The target, a Fodinibius protein annotated as "TLP18.3, Psb32 and MOLO-1 founding protein of phosphatase" (possibly just one domain of it): MATQELLTEEEEQQIIAAINKTEQKTTGEVRVHIQKQCNGNALEHAARIFHDLGMDATKRKNGVLIYIAFEDHKAAVYAGKGIDKQVQEGYWNDVLNILLTHFKKDEFAKGIQEAISEVAGKLAELYPYEHDDIDELTNEISYQDN

The starting binder, an antibody Fv: VH: QVQLQESGPGLVKPSETLSLTCTVSGFSIDDYYWHWVRQAPGKGLEWLGVIRDDGSTSYNTPFTSRLTISVDTSKNQFSLKLSSVTAADTAVYYCARQGDKERFHWGQGTLVTVSS VL: EIVLTQSPDFQSVTPKEKVTITCRASQSLIGALHWYQQKPDQSPKLLIKHASSLQSGIPSRFSGSGSGTDFTLTINSLEAEDAATYYCQQSYNLPKTFGQGTKLEIK

Predicted structure:
């Protein structure tokens, strides 16, 4: 569907790799959601997707969603309340501008990757991965044997 | 170390309401999203629905008219009610916590049989 | 709704052989595909998140790959304890959906 119309397979693999690399260095999360159209406000759609998929289902509230409706030429960056309180005013607009600057040049994959890299740096700074994080330990112990 | 424990009747009569409770230990129910998933004997996993930290719910399409998921914050529990059950609703029912990074943390599962 | 189709449904495998299980999605997932292992009478256990991220405590003989609509779980040098049913699961959109499962048995 939408991703195959916008990104090559190689580009998609690079974005997935960037997302996974980010999650290895932070307790936070970055996701990318791409669709053809959004009927209305891109930020409102991004917020709905963010909450529907449970990106705010942590105490830290440190998830970030990069949302693109490429036929409508719309994009949004939606962040959990935890990280939003920790960044300077205008930070999310700066991330959005990375996307939009590259999109003007038809560099969609590059724009997404640079936005991920920017957010990854901020997440690693504010929420560094900790081996003894109790929420992460509980996640690993939740499986039942027998 | 069990952090999610399903409880409820193991046998439910056809046309009645299947009611299960998941008791949560070690986590505040207000901090996470909570799911129900079931597995009919010898079959695959079927996602039923989610209740979010703000009380909103989403249900899988076949269940929208029959399924209710609710939270009791005072008991740190969430519940499933499935009305008008038939033999097709016989399954192991799992509750699950959705933590960060989309990880599910599963309960032990409880078998519910729908039979006369 | 996103449909996940696994292949094969069933495989009988000799120990130490390489096993490949595939999952095809009805639309691109941008890596929001996960792999679970389920042994008899147990709840599912997460092996791989986001197509290729191996979870802590999972043996390195397990790996995941793929993008777009085509994803693969690989077990390099199968062990007897790996006999189980394997499920792919997508978290890109609601409803969350699972593949139909792939059962591995030891010859």
């Amino acid at each position: 569907m939408a991703t195959q119309e916008l990104l090559t397979e190689e580009e998609e693999q690079q974005i997935i790799a960037a997302i996974n690399k980010t999650e290895q260095k932070t307790t936070g999360e970055v996701r990318v959601h791409i669709q053809k159209q959004c009927n209305g406000n891109a930020l409102e759609h991004a917020a709905r997707i963010f909450h529907d998929l449970g990106m705010d289902a942590t105490k830290r509230k440190n998830g970030v969603l990069i949302y693109i409706a490429f036929e409508d030429h719309k994009a949004a960056v939606y962040a959990g309340k935890g990280i939003d309180k920790q960044v300077q005013e205008g930070y999310w607009n700066d991330v959005l501008n990375i996307l939009l600057t590259h999109f003007k040049k038809d560099e969609f994959a590059k724009g997404i990757q640079e936005a991920i890299s920017e957010v990854a740096g901020k997440l690693a700074e504010l929420y560094p991965y900790e081996h003894d994080d109790i929420d992460e330990l509980t996640n690993e112990i939740s499986y039942q044997d027998n | 170390q069990v952090q999610l424990q399903e409880s409820g009747p193991g046998l439910v009569k056809p046309s009645e309401t299947l009611s299960l409770t998941c008791t949560v230990s070690g986590f505040s129910i207000d901090d996470y999203y909570w799911h129900w998933v079931r597995q009919a004997p010898g079959k695959g996993l079927e996602w039923l629905g989610v209740i979010r930290d703000d009380g909103s719910t989403s249900y899988n399409t076949p269940f929208t008219s029959r399924l209710t998921i609710s939270v009791d914050t005072s008991k740190n529990q969430f519940s499933l009610k499935l009305s008008s059950v038939t033999a097709a609703d016989t399954a192991v029912y799992y509750c699950a916590r959705q933590g960060d990074k989309e990880r599910f943390h599963w309960g032990q599962g409880t078998l519910v049989t729908v039979s006369s | 709704e996103i449909v996940l189709t696994q292949s094969p449904d069933f495989q009988s495998v000799t120990p130490k052989e390489k096993v490949t299980i595939t999952c095809r999605a009805s639309q691109s997932l941008i890596g929001a595909l996960h792999w679970y292992q389920q042994k008899p009478d147990q709840s599912p256990k997460l092996l791989i998140k986001h197509a290729s991220s191996l979870q802590s405590g999972i043996p390195s003989r397990f790996s995941g790959s793929g993008s777009g609509t085509d994803f693969t779980l690989t077990i390099n040098s199968l062990e007897a304890e790996d006999a189980a049913t394997y499920y792919c699961q997508q978290s890109y959109n609601l409803p969350k959906t699972f593949g139909q499962g792939t059962k591995l048995e030891i010859k």

The site spans several target helices and an adjoining strand. One side offers hydrophobic residues, including I16, I19, V32 and I34. The middle is charged, with E23, E29 and R31. On the other side, a helix ends at H51, D52 and L53 and runs into a loop, leaving backbone groups available for hydrogen bonds.

Residues are numbered sequentially along each chain, without an antibody numbering scheme. Every structure here is predicted, and every effect on binding is a computed judgment of that modelled interface, with nothing measured. Each round makes a mutation in the baseline, the best design so far.

Round 1 tries heavy-chain R52N, in CDR-H2, and the result is a far poorer predicted binder. The arginine lies against target H51, hydrogen bonds to its backbone and forms a salt bridge with target D52. Asparagine is shorter and neutral, so it probably cannot do the same work. The mutant has no reliable modelled placement on the target, which leaves its contacts unknown. The starting design remains the baseline.

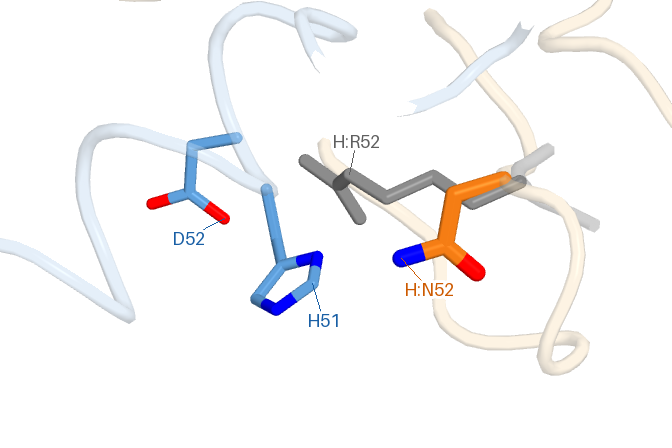
Heavy-chain R52N beside target H51 and D52, with the old side chain in gray, the new one in orange and target residues in blue. These views use one predicted model apiece and draw its polar contacts as dashes; only those that persist from model to model count as bonds in the text.

In round 2, heavy-chain E102K in CDR-H3 is predicted to bind far worse. The glutamate has mixed surroundings: it pairs with target R31 but sits near the negative target E29. Lysine would reverse both relationships, and repulsion from R31 is a plausible cost. Again the complex is too uncertain to inspect, and the mutation is dropped.

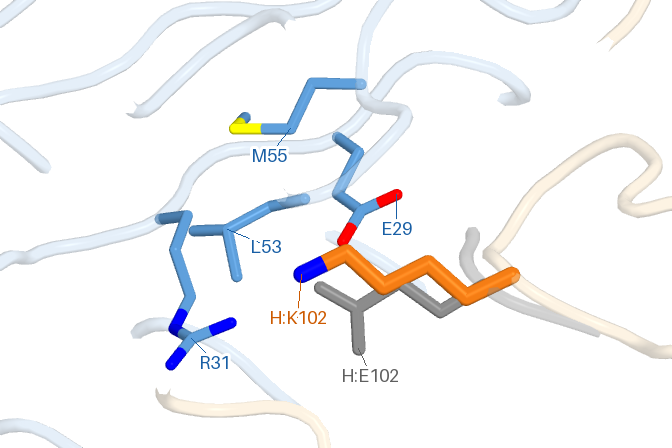
Heavy-chain E102K with target E29, R31, L53 and M55.

Round 3 makes light-chain Q27Y, in CDR-L1, which scores about level with the baseline. Glutamine rests against target M1, while tyrosine only grazes target M1, A2 and I34. The ring seems to find little to hold at this end of the target chain, so Q27 stays.

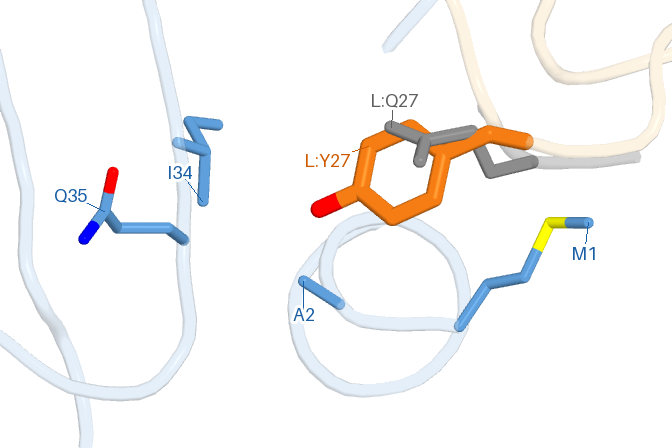
Light-chain Q27Y near target M1, A2 and I34.

Heavy-chain E102Q, in round 4, gives a better predicted binder. The salt bridge to target R31 goes, and the glutamine hydrogen bonds to the backbone of target L53. It keeps the shape of glutamate while shedding the negative charge beside target E29. Taken with the lysine result, this suggests that a neutral polar group suits a spot flanked by opposite charges. E102Q joins the baseline.

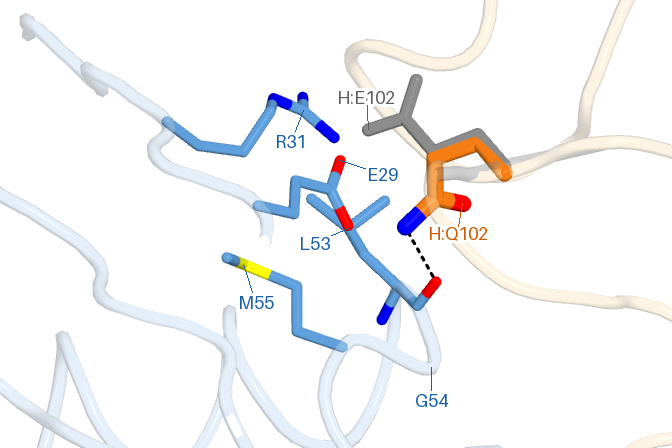
Heavy-chain E102Q among target E29, R31, L53, G54 and M55.

Round 5 brings heavy-chain Y33V, in CDR-H1, and it scores far above the baseline. Tyrosine lies against target G54 and A57 and hydrogen bonds to target D56 and the H51 backbone. Valine keeps only the G54 contact. Nearby, heavy-chain S56 gains a hydrogen bond to target H51, and heavy-chain D53 settles against target A57, although close to the like-charged target D56. Heavy-chain contacts with target T58, K59 and K61 fall away.

The smaller side chain may let CDR-H2 sit more comfortably against the end of the helix. A residue with many contacts can evidently still be worth replacing. Y33V is carried forward.

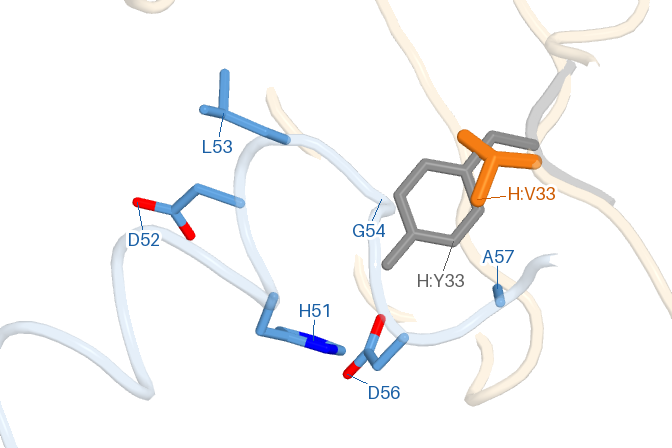
Heavy-chain Y33V with target H51, D52, L53, G54, D56 and A57.

In round 6, light-chain S91D in CDR-L3 is expected to help. In the current baseline, serine only brushes target R31 and L53. Aspartate forms a salt bridge with R31 and also hydrogen bonds to it through its own backbone. Elsewhere, light-chain H50 comes to rest on target I19, while some heavy-chain contacts are lost, including that of V33 with target G54. Giving R31 an acidic partner again may contribute, though the wider adjustment could matter as much. The baseline now holds S91D along with both heavy-chain mutations.

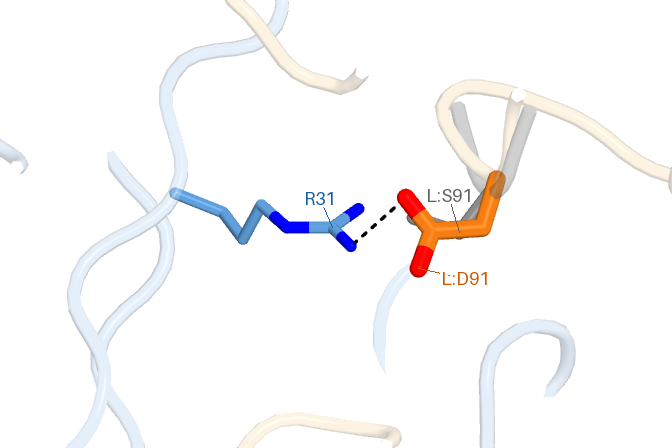
Light-chain S91D next to target R31.

Round 7 tests the framework mutation light-chain K49L, which is predicted to be harmless but brings no gain. Lysine and leucine alike make only glancing contact with target N20 and E23. The neighboring light-chain H50 gives up target I19 and gains a hydrogen bond to target R31. The charge at position 49 appears to matter little here, and the baseline is unchanged.

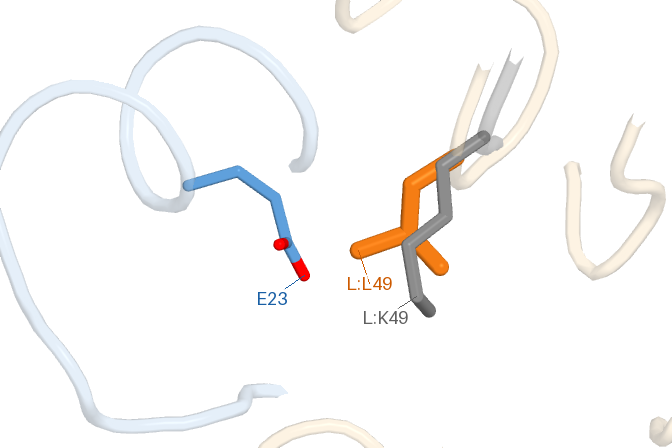
Light-chain K49L and target E23.

With heavy-chain Q102Y in round 8, the design is predicted to bind worse. By now the glutamine hydrogen bonds to target E29, and tyrosine exchanges that bond for packing against target R31. Neutrality alone therefore seems insufficient. A flexible amide probably fits between these charges better than a bulky ring, and Q102 is retained.

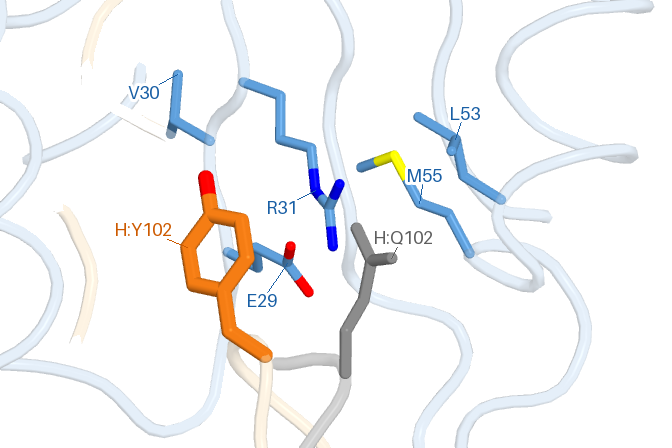
Heavy-chain Q102Y with target E29, V30, R31, L53 and M55.

Round 9 changes another CDR-H3 glutamine with heavy-chain Q98E, and it scores below the baseline. Q98 hydrogen bonds to the backbone of target L53, whereas glutamate hardly reaches that residue. Glutamine can donate a hydrogen to a backbone carbonyl and a carboxylate cannot, which may be the key difference. The antibody also shifts on the target, picking up salt bridges to target K61 and E23 but losing the bond between heavy-chain Q102 and target E29. The mutation is set aside.

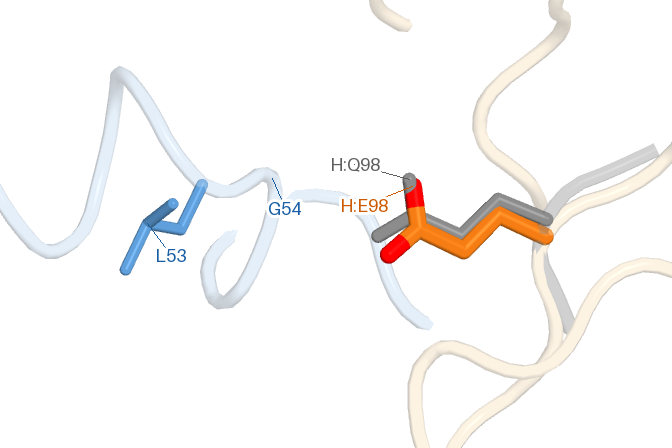
Heavy-chain Q98E beside target L53 and G54.

Light-chain N93M, the CDR-L3 mutation of round 10, leaves predicted binding about the same. Both side chains merely skim target H33 and L53, so the more hydrophobic methionine finds no real packing. Light-chain H50 loses its hydrogen bond to target E23 without an evident net cost. N93 stays.

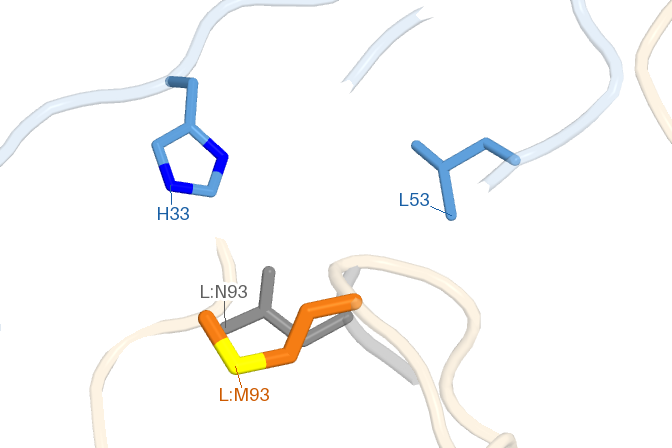
Light-chain N93M near target H33 and L53.

Round 11 tries light-chain S56Y, in CDR-L2, which is expected neither to help nor to hurt. Serine has no consistent partner on the target, while tyrosine reaches target H131. The new contact lies outside the main site and may be too exposed to add much. It is not kept.

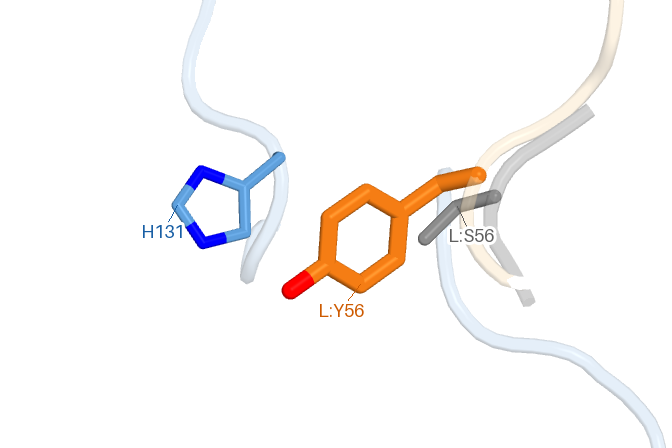
Light-chain S56Y with target H131.

In round 12, light-chain D91W scores about the same as the baseline. Tryptophan gives up the salt bridge and backbone hydrogen bond to target R31 and only lightly meets target L53. The heavy chain adjusts too: its D31 and Y32 engage target K59 and D135, respectively, while its contacts with target H51, D52 and E29 thin out.

These gains and losses may cancel. Since such different side chains fare alike, the R31 salt bridge looks like just one way to support this interface. D91 remains in the baseline.

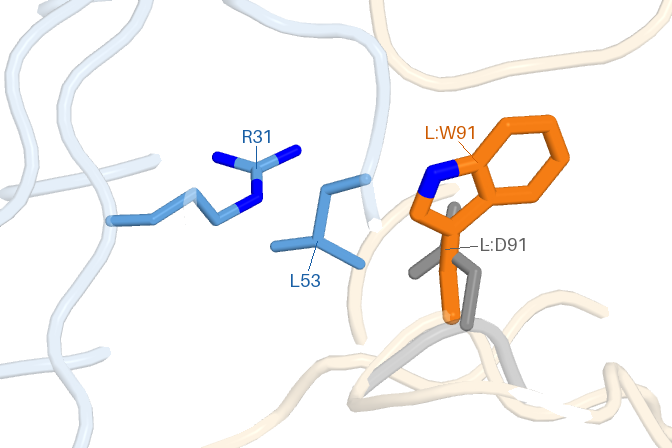
Light-chain D91W with target R31 and L53.

Round 13 introduces light-chain I30F, in CDR-L1, and yields a poorer predicted binder. Isoleucine nestles against target T3, V32 and I34. Phenylalanine keeps those partners and extends to target L7 and I15. CDR-H3 contacts also rearrange, and heavy-chain Q102 loses its bond to target E29. The local contacts do not explain the drop, but the larger ring may disturb how the rest of the antibody sits. I30 is kept.

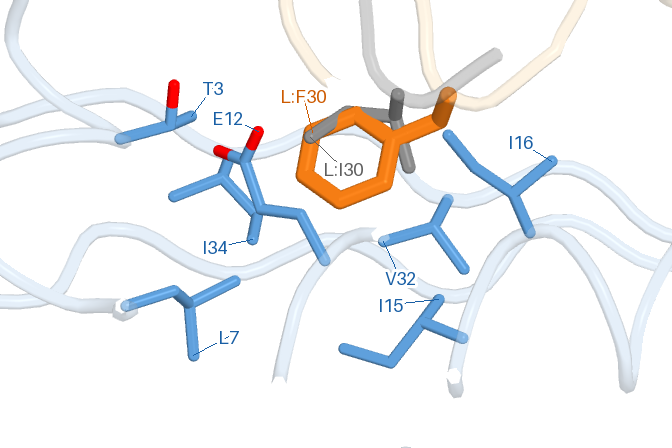
Light-chain I30F among target T3, L7, I15, V32 and I34.

Next door, light-chain G31V in round 14 is predicted to be harmful. Glycine scarcely contacts target I16, while valine presses against both I16 and I19. Meanwhile, light-chain H50 loses its own contact with target I19. Valine is a reasonable chemical match for this helix face, so the trouble may be crowding, or a loop shape that favors glycine. The baseline keeps G31.

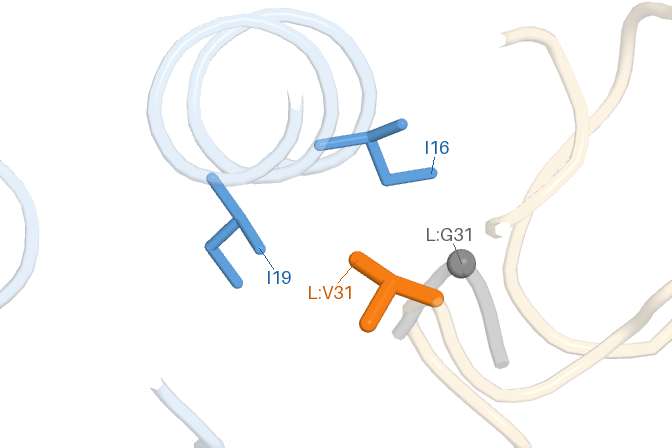
Light-chain G31V beside target I16 and I19.

Round 15 makes heavy-chain Q98M, which scores far below the baseline. Methionine loses the hydrogen bond to the target L53 backbone and only grazes target L53 and A57. Along the loop, heavy-chain D100 finds the backbone of target K59 and R60, but heavy-chain K101 and Q102 both let go of target E29. Glutamate and methionine each lack the donor group of glutamine, which suggests that the Q98 amide helps position CDR-H3. Q98 stays.

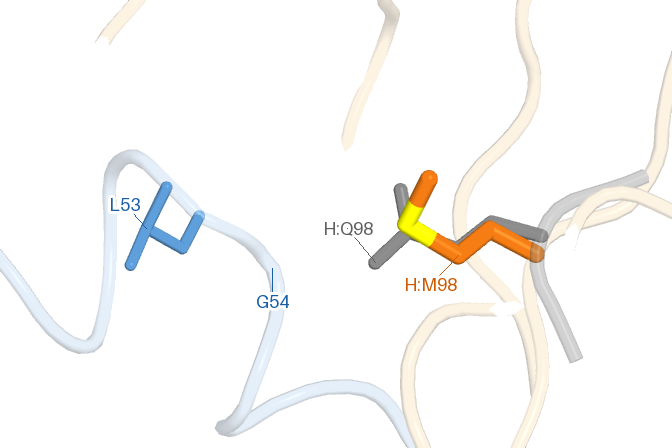
Heavy-chain Q98M with target L53 and G54.

Heavy-chain D53T, in CDR-H2, makes little predicted difference in round 16. Threonine preserves the contact with target A57 and removes a negative charge near target D56. That might look like the same remedy as heavy-chain E102Q, but this repulsion may be weak, or its relief may be offset by the light-chain contacts lost at target M1 and E23. The baseline holds.

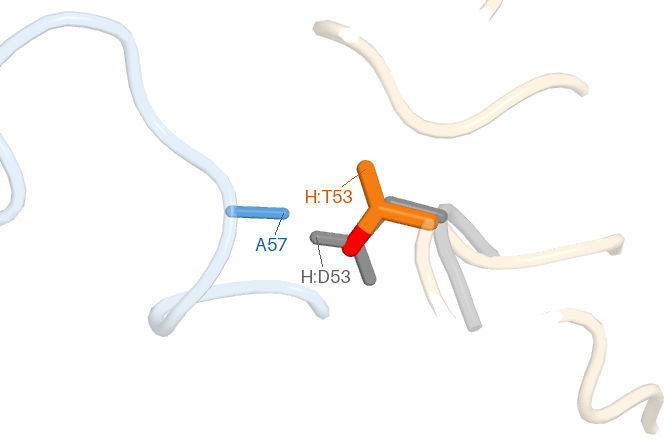
Heavy-chain D53T next to target A57.

Round 17 tests light-chain S53T, in CDR-L2, and it is predicted to bind about as well as the baseline. Serine sits at the fringe of target N20 and Q24, while threonine makes a hydrogen bond to N20. Light-chain Q27 also slips off target M1. A surface hydrogen bond competes with water and often adds little, which may be the case here. The mutation is not adopted.

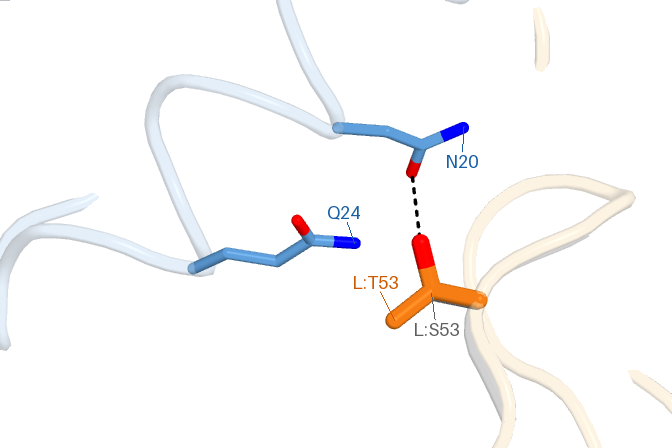
Light-chain S53T near target N20 and Q24.

The best design overall is the baseline set in round 6, with heavy-chain Y33V and E102Q and light-chain S91D. It is a far better predicted binder than the starting antibody, and its interface is modelled with confidence.

Its sequence: VH: QVQLQESGPGLVKPSETLSLTCTVSGFSIDDYVWHWVRQAPGKGLEWLGVIRDDGSTSYNTPFTSRLTISVDTSKNQFSLKLSSVTAADTAVYYCARQGDKQRFHWGQGTLVTVSS VL: EIVLTQSPDFQSVTPKEKVTITCRASQSLIGALHWYQQKPDQSPKLLIKHASSLQSGIPSRFSGSGSGTDFTLTINSLEAEDAATYYCQQDYNLPKTFGQGTKLEIK

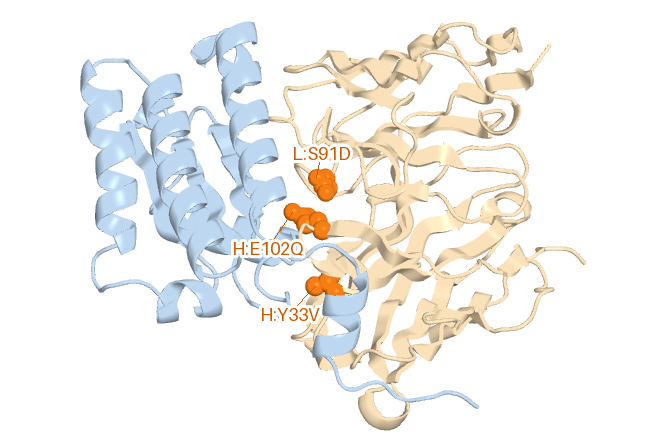
The whole final complex, with the target in pale blue, the binder in pale orange and the side chains that differ from the start as orange spheres.

For this target, the predictions favor a heavy chain that offers hydrogen-bond donors to the backbone of target H51, D52 and L53. Heavy-chain R52 and Q98 fill that role, and every replacement tried at either is expected to hurt. Close by, heavy-chain position 33 does much better with a compact valine than with tyrosine. Heavy-chain position 102, near target E29 and R31, favors a neutral amide over either charge or an aromatic ring. Heavy-chain R97, D100 and R103 add salt bridges to target E136, R60 and E23, respectively, though their importance is untested.

On the light chain, the predictions favor isoleucine at position 30, against target T3, V32 and I34, followed by glycine at 31. Extra bulk at either is best avoided, even though it adds hydrophobic contact. Light-chain position 91 does well with an aspartate facing target R31, although tryptophan serves about equally. Mutations at the loosely engaged margins change little. The predicted gains come from adjusting size and charge around target R31 and the neighboring helix end, while keeping the donors that reach its backbone.